Designing a nanobody against a DUF1918 protein

The target is a DUF1918 domain-containing protein from Micrococcaceae, and the sequence used here may be one domain of it. The binding site is mostly a surface of beta strands, where hydrophobic and charged side chains lie close together, bordered by loops and a little helix.

Target sequence: MPVDKNTVVHSCHELTAGDEIVARSMGSLVHRGRVAERVPDHGLFWIMDELSGGRRLLDMSDLEIVRVPSAAIPANTNTEQTAD

Starting nanobody: QVQLVESGGGLVQAGGSLRLSCAASGYTSSILFIGWYRQAPGKERELVAGIVIRRGSPYYADSVKGRFTISRDNAKNTVYLQMNSLKPEDTAVYYCAAHIYYGPNPEYWGQGTQVTVSS

Modelled complex:
């Protein structure tokens, strides 16, 4: 169902292909993109960087992953999604 | 700037074994995960086995679980894929890839090595 606010993700099983995420390391945003593929049970998943379209493998054990509204919002504001 | 050199491919009869090597050099401290991928003619490249370097956590696709074993030699920055009980459907070009924590180039790939399993 639609995501209407930022949600911290604790497991790859909570992610679905197409989910928009930001990744933080030590409080700083280091990656942003759309989930492409997961490796369940290992904490690994691929994203497509929305700016460049490139693939990057992320490890949830090293990052704070936040799911954001599917209608992408500029990085300085992640406060709203018009659901449905 | 990570370089990967693969070796160990070849022709083997069904039921046989091969051991692939993936030697990494360059800025290897940046590597998150080394994966073995394979691509058969007319099919998409698929991840079959891999290892998270810092945790030592192995991954195996269901199609190879129990037959393939991944290991590494930290002193040599080399990852091995031991392939046992090979089947004709394992025939493919096998690639190793290094997936990077940070930086502008997220992935580095080897040249590929052919594995052919005949009956």

Numbering runs sequentially along each chain, without an antibody scheme. Every structure here is a prediction, and every outcome is inferred from those predictions rather than measured.

At the start, the binder's CDR1 residues Leu32 and Phe33 lie over the target strand around Leu57. CDR2 reaches toward target His42, and CDR3 runs past target Arg55 and Arg56. Each round alters the template, the best design so far, and its replacements are carried forward only if they improve on it.

Round 1 makes G103D/P106T, which is predicted to weaken binding. In the template's CDR3, the Gly103 backbone hydrogen-bonds to target Arg56, and Pro106 rests against target Arg55 and Arg56. The variant cannot be placed reliably on the target. An aspartate might seem suited to these arginines, but replacing both a glycine and a proline may reshape the loop.

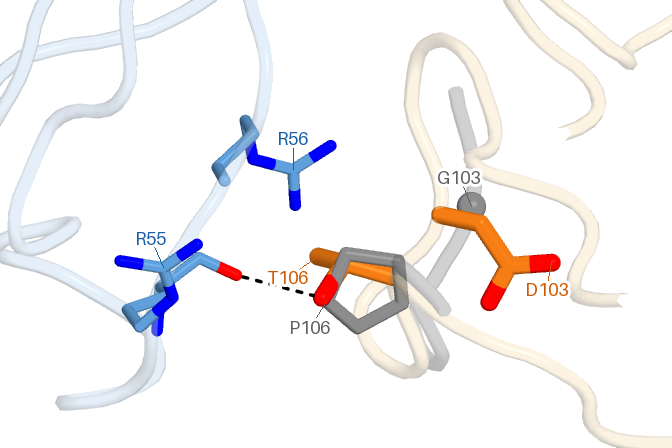
G103D/P106T beside target Arg55 and Arg56, with old side chains in gray, new ones in orange and target residues in blue. Dashes in these pictures mark polar contacts in a single prediction; some don't hold up in repeat predictions, and the text doesn't count them.

In round 2, F33M/V52T leaves predicted binding about the same. In CDR1, Met33 keeps the phenylalanine's contact with target Leu57 but not with Leu44. In CDR2, Thr52 meets target Leu44 as the similarly shaped valine did. Binder Tyr101 also loses its hydrogen bond to target Asp62. The pair is tolerated but not kept.

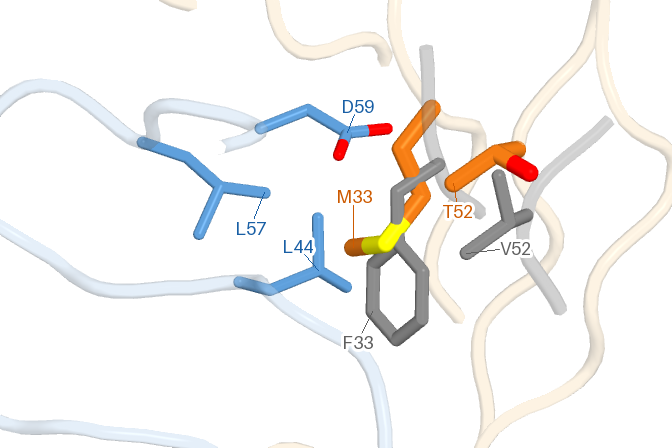
F33M/V52T with target Leu44, Leu57 and Asp59.

With Y101K/G103K in round 3, predicted binding is much weaker. These CDR3 replacements affect Tyr101, which hydrogen-bonds to target Asp62, and Gly103, whose backbone bonds to target Arg56. No dependable binding arrangement emerges. A lysine at 103 could crowd or repel that arginine, although this round cannot separate the two replacements.

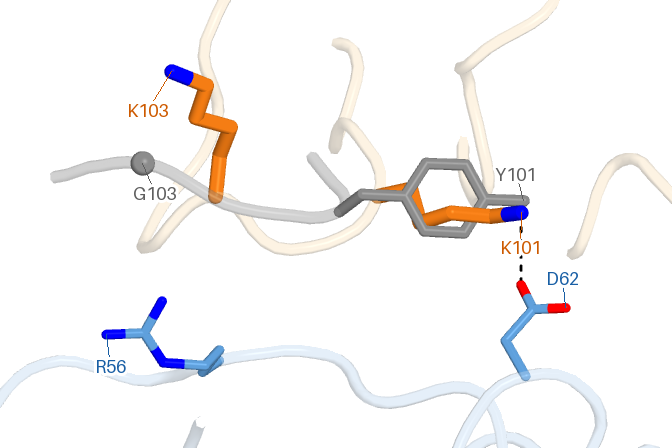
Y101K/G103K with target Arg56 and Asp62.

Round 4 tries P106S alone, and the prediction is essentially unchanged. Where the proline leaned on target Arg55 and Arg56, the serine hydrogen-bonds to the Arg55 backbone and still touches Arg56. The proline ring thus seems dispensable, which points toward Asp103 as the likelier problem in round 1, though threonine and serine need not behave alike.

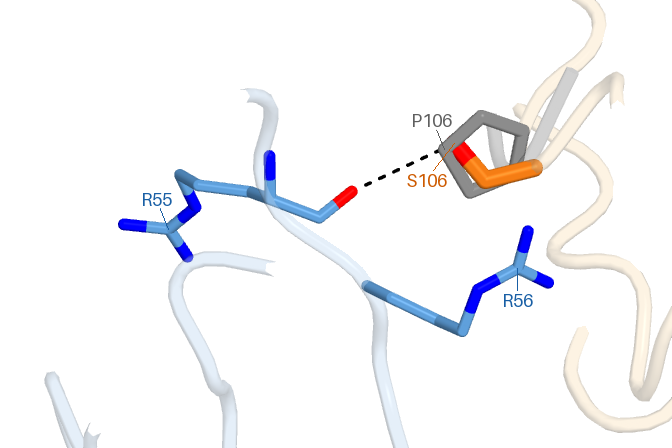
P106S with target Arg55 and Arg56.

L32F, in round 5, comes out level with the template. The phenylalanine covers the same target residues as the leucine: Leu57, Leu58 and Asp59. Binder Tyr101 gains contacts with target Leu58, Leu63 and the Asp59 backbone, while binder Pro106 loses touch with target Arg55. The added contacts bring no net advantage, and Leu32 stays.

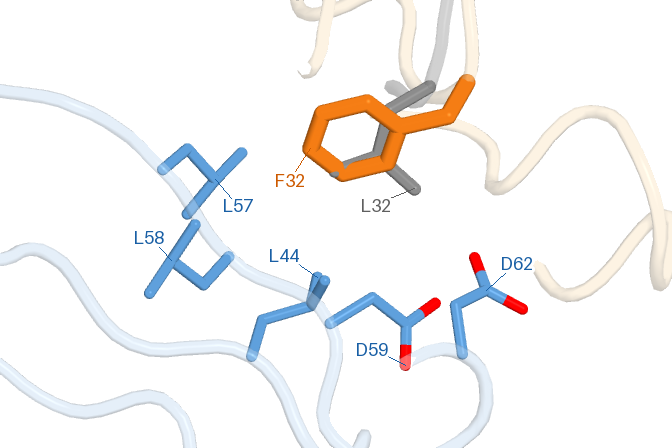
L32F with target Leu44, Leu57, Leu58, Asp59 and Asp62.

Round 6 introduces R55M/Y59N in CDR2, and this is expected to hurt badly. The binder's Arg55 forms a salt bridge with target Asp59 and hydrogen bonds to target Ser61 and the His42 backbone. Its Tyr59 lies against target Val39 and His42. Methionine cannot supply those polar interactions, and asparagine offers little nonpolar surface. Either loss could explain why the variant finds no convincing position.

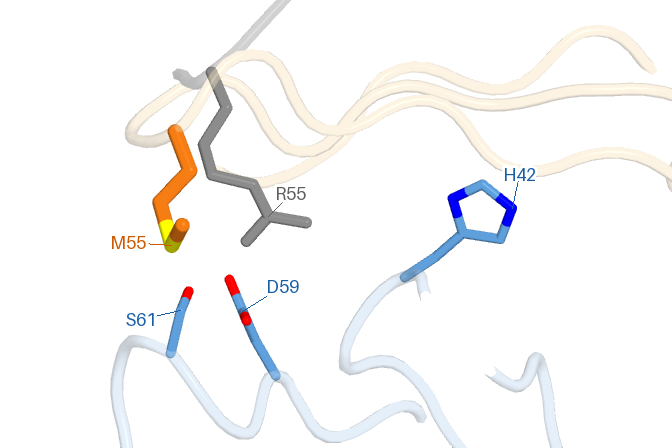
R55M with target His42, Asp59 and Ser61.

In round 7, R55Y/P58M comes out behind in the prediction. Binder Arg55 again loses its charge, and the other replacement removes Pro58, whose backbone hydrogen-bonds to target His42. The variant's placement is uncertain. Two setbacks involving binder Arg55 suggest that its salt bridge matters, but neither isolates it.

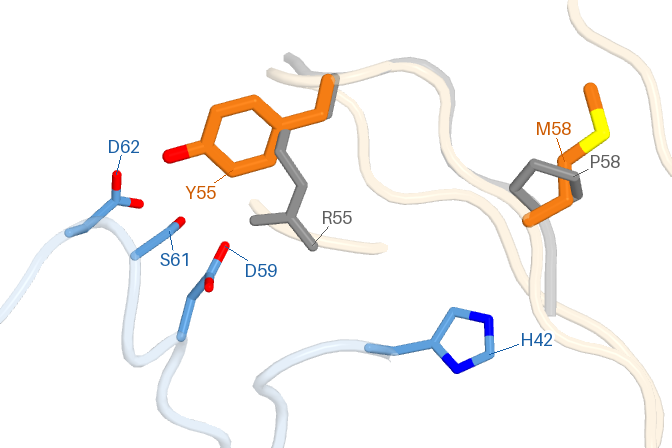
R55Y/P58M laid onto the earlier design's pose, with target His42, Asp59, Ser61 and Asp62.

Round 8 combines F33M/Y101K, which is predicted to strengthen binding. Met33 again touches target Leu57 and gives up Leu44. Lys101 lacks the tyrosine's hydrogen bond to target Asp62, but its backbone bonds to target His31 and Arg56. Elsewhere, binder Pro106 gains contact with target Ser52, and binder Pro58 loses its bond to target His42. CDR3 may sit better against the strands, though neither replacement can take sole credit. Since Lys101 is acceptable here, Lys103 becomes the main suspect in round 3. This variant is the new template.

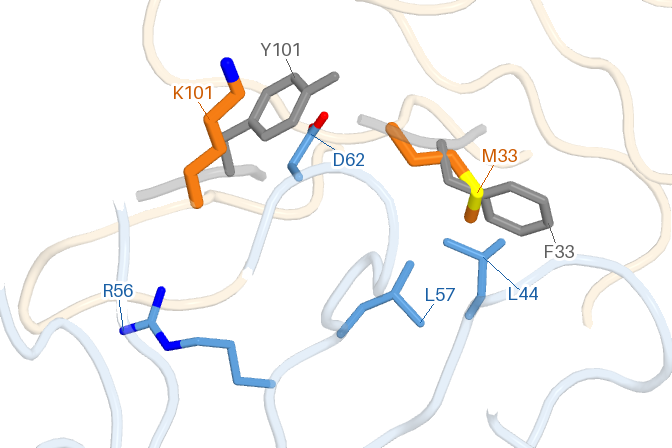
F33M/Y101K with target Leu44, Arg56, Leu57 and Asp62.

Y102V, in round 9, is expected to hurt. In the template, this CDR3 tyrosine hydrogen-bonds to target Ser25 and lies across target Val30 and His31. Valine only grazes target His31 and Arg56, and binder Pro106 parts from target Ser52. A short, branched side chain probably lacks the reach to cover this patch, so Tyr102 stays.

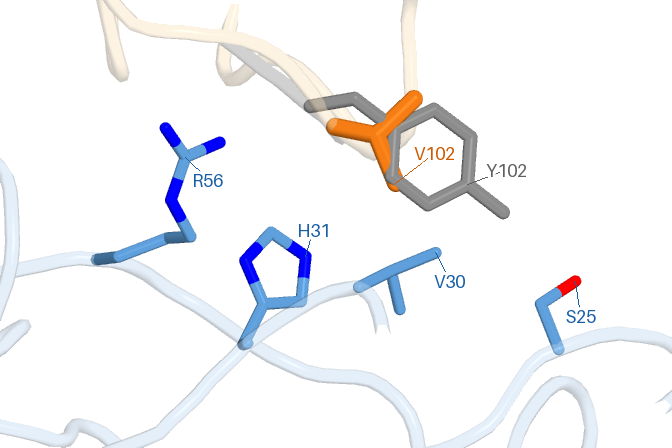
Y102V with target Ser25, Val30, His31 and Arg56.

After L32G/Y59E in round 10, predicted binding is far weaker. Glycine removes the side chain that covered target Leu57, Leu58 and Asp59, while glutamate puts a charge where the tyrosine met target Val39 and His42. The model yields no trustworthy complex, plausibly because nonpolar contact is stripped from two separate places.

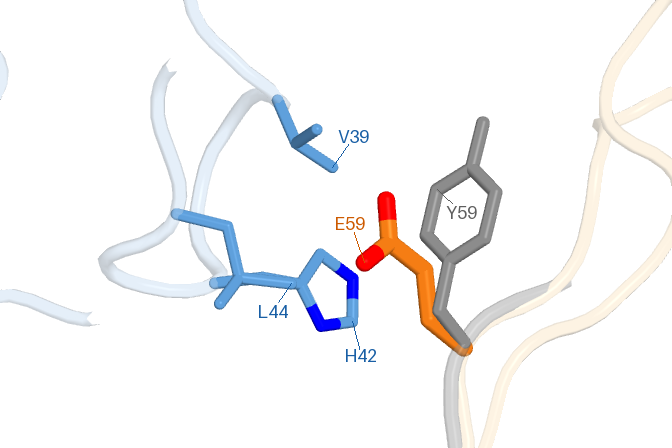
Y59E laid onto the earlier design's pose, with target Val39, His42 and Leu44.

Round 11 makes R54S/K101Y, which falls behind the template in the prediction. In CDR2, binder Arg54 forms a salt bridge with target Asp62, whereas serine makes no lasting contact. The restored Tyr101 keeps the backbone bonds to target His31 and Arg56, hydrogen-bonds to Asp62 and touches Leu63. Either the lost salt bridge or the returning ring could be responsible.

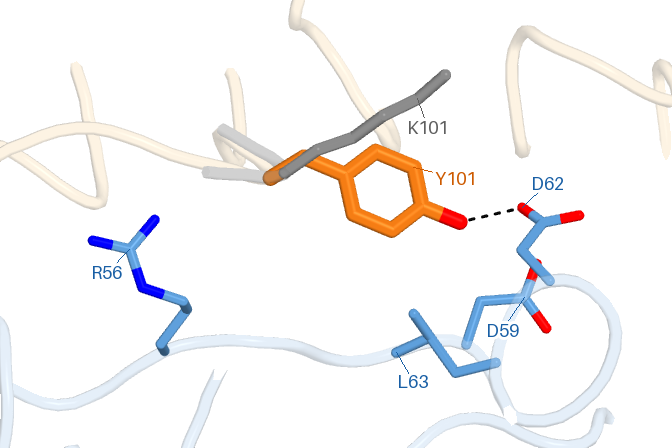
K101Y with target Arg56, Asp59, Asp62 and Leu63.

In round 12, Y59L is expected to help. The tyrosine touched target Val39 and His42, and the leucine touches only His42. A compact hydrophobic side chain may fit this spot more comfortably, but the contacts alone do not explain the gain. Leu59 joins Met33 and Lys101 in the template.

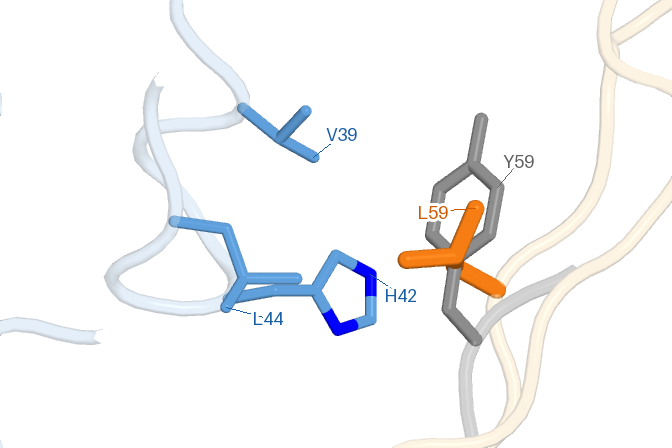
Y59L with target Val39, His42 and Leu44.

Round 13 returns to L32F, and this time predicted binding is weaker. Phenylalanine still covers target Leu57, Leu58 and Asp59. Binder Lys101 gains a salt bridge with target Asp62, while binder Arg54 loses a hydrogen bond to target Ser61. The larger ring may shift its neighbors unfavorably in this template. A replacement that is neutral in one background can be costly in another.

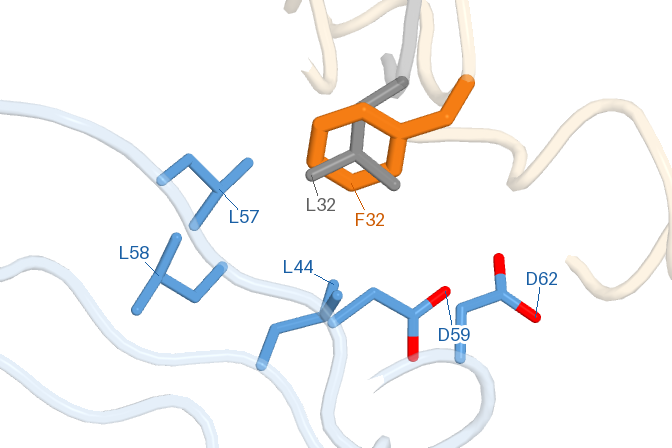
L32F with target Leu44, Leu57, Leu58, Asp59 and Asp62.

L59Q, in round 14, is predicted to weaken binding greatly. Leucine sat against target His42, but glutamine only brushes His42 and Val39. Binder Pro106 loses contact with target Arg55, and a new salt bridge from binder Lys101 to target Asp62 does not compensate. This single replacement suggests that binder position 59 needs nonpolar surface, consistent with the setbacks involving asparagine and glutamate.

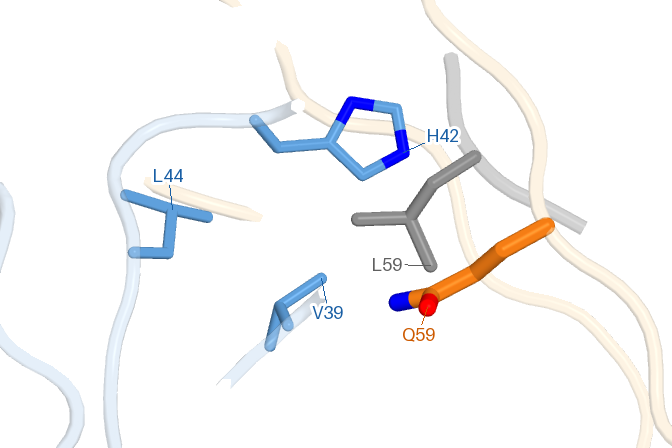
L59Q with target Val39, His42 and Leu44.

Round 15 makes the conservative pair M33L/K101R, which comes out behind in the prediction. Leu33 touches target Leu57 as methionine did, and Arg101 keeps the backbone bonds to target His31 and Arg56. Binder Val52 loses contact with target Leu44. With so little altered, the contacts give no clear cause, and the template stands.

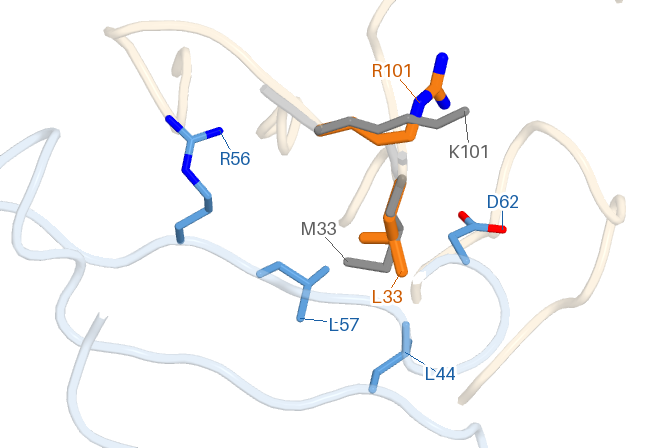
M33L/K101R with target Leu44, Arg56, Leu57 and Asp62.

With K101E/P106G in round 16, predicted binding is stronger. Glu101 preserves the backbone bonds to target His31 and Arg56, although it brings a negative charge near target Asp62. Gly106 makes only glancing contact with target Arg55 and Arg56, where proline rested on both and on Ser52. Binder Val52 also leaves target Leu44. These contacts do not account for the improvement; glycine may let CDR3 settle differently, but neither replacement is tested alone. Both enter the template.

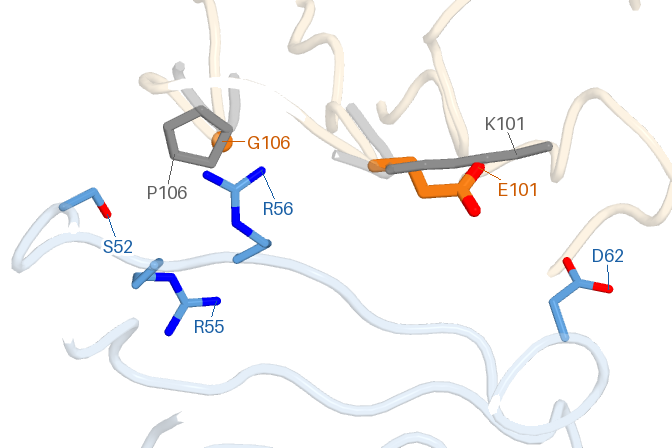
K101E/P106G with target Ser52, Arg55, Arg56 and Asp62.

Round 17 tries R54S alone, and predicted binding holds about steady. The arginine's salt bridge to target Asp62 disappears, and serine makes no consistent contact in its place. The bridge apparently contributes little, which hints that Tyr101 was the liability in round 11, although the template then was different. Arg54 is retained.

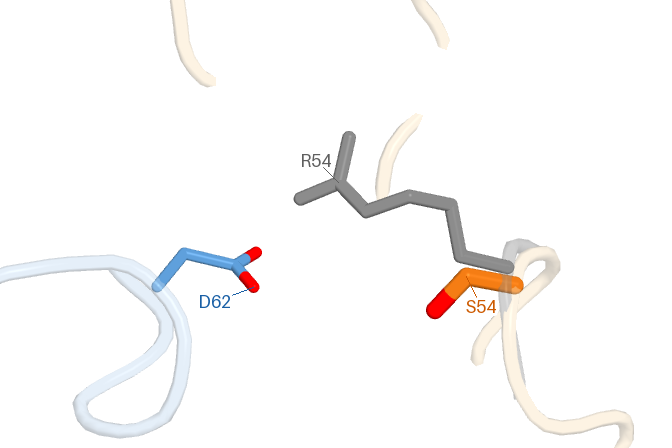
R54S with target Asp62.

The best design is that of round 16, which differs from the start by F33M/Y59L/Y101E/P106G. It comes out far ahead of the start in the prediction, and its interface is modelled with moderate confidence.

Final nanobody: QVQLVESGGGLVQAGGSLRLSCAASGYTSSILMIGWYRQAPGKERELVAGIVIRRGSPLYADSVKGRFTISRDNAKNTVYLQMNSLKPEDTAVYYCAAHIEYGPNGEYWGQGTQVTVSS

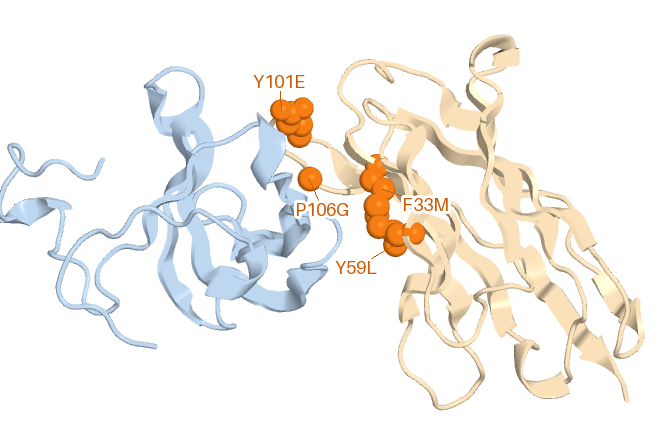
The final complex, with the target in pale blue, the binder in pale orange and side chains that differ from the start as orange spheres.

The predictions favor a binder that covers target Leu57 and lays CDR3 along target Arg56. Binder Leu32, Met33 and His99 gather on that leucine, with His99 also touching target Trp46. The backbones of binder Ile100, Glu101 and Gly103 hydrogen-bond to target Arg56, and binder Glu107 forms a salt bridge with target Arg55. Position 103 seems best left as glycine, and position 102 favors tyrosine over valine against target Val30 and His31. Positions 101 and 106 accept more variety, with glutamate and glycine the best pairing found.

In CDR2, the predictions favor a compact hydrophobic residue at binder position 59, against target His42. They also support keeping binder Arg55 opposite target Asp59, though that evidence comes from paired replacements. They argue against polar side chains at binder position 59, charged ones at 103, and either enlarging or removing the side chain at 32. Extra bonds to target Asp62 bring no evident reward, so nonpolar fit and backbone hydrogen bonding appear to be the better guides on this surface.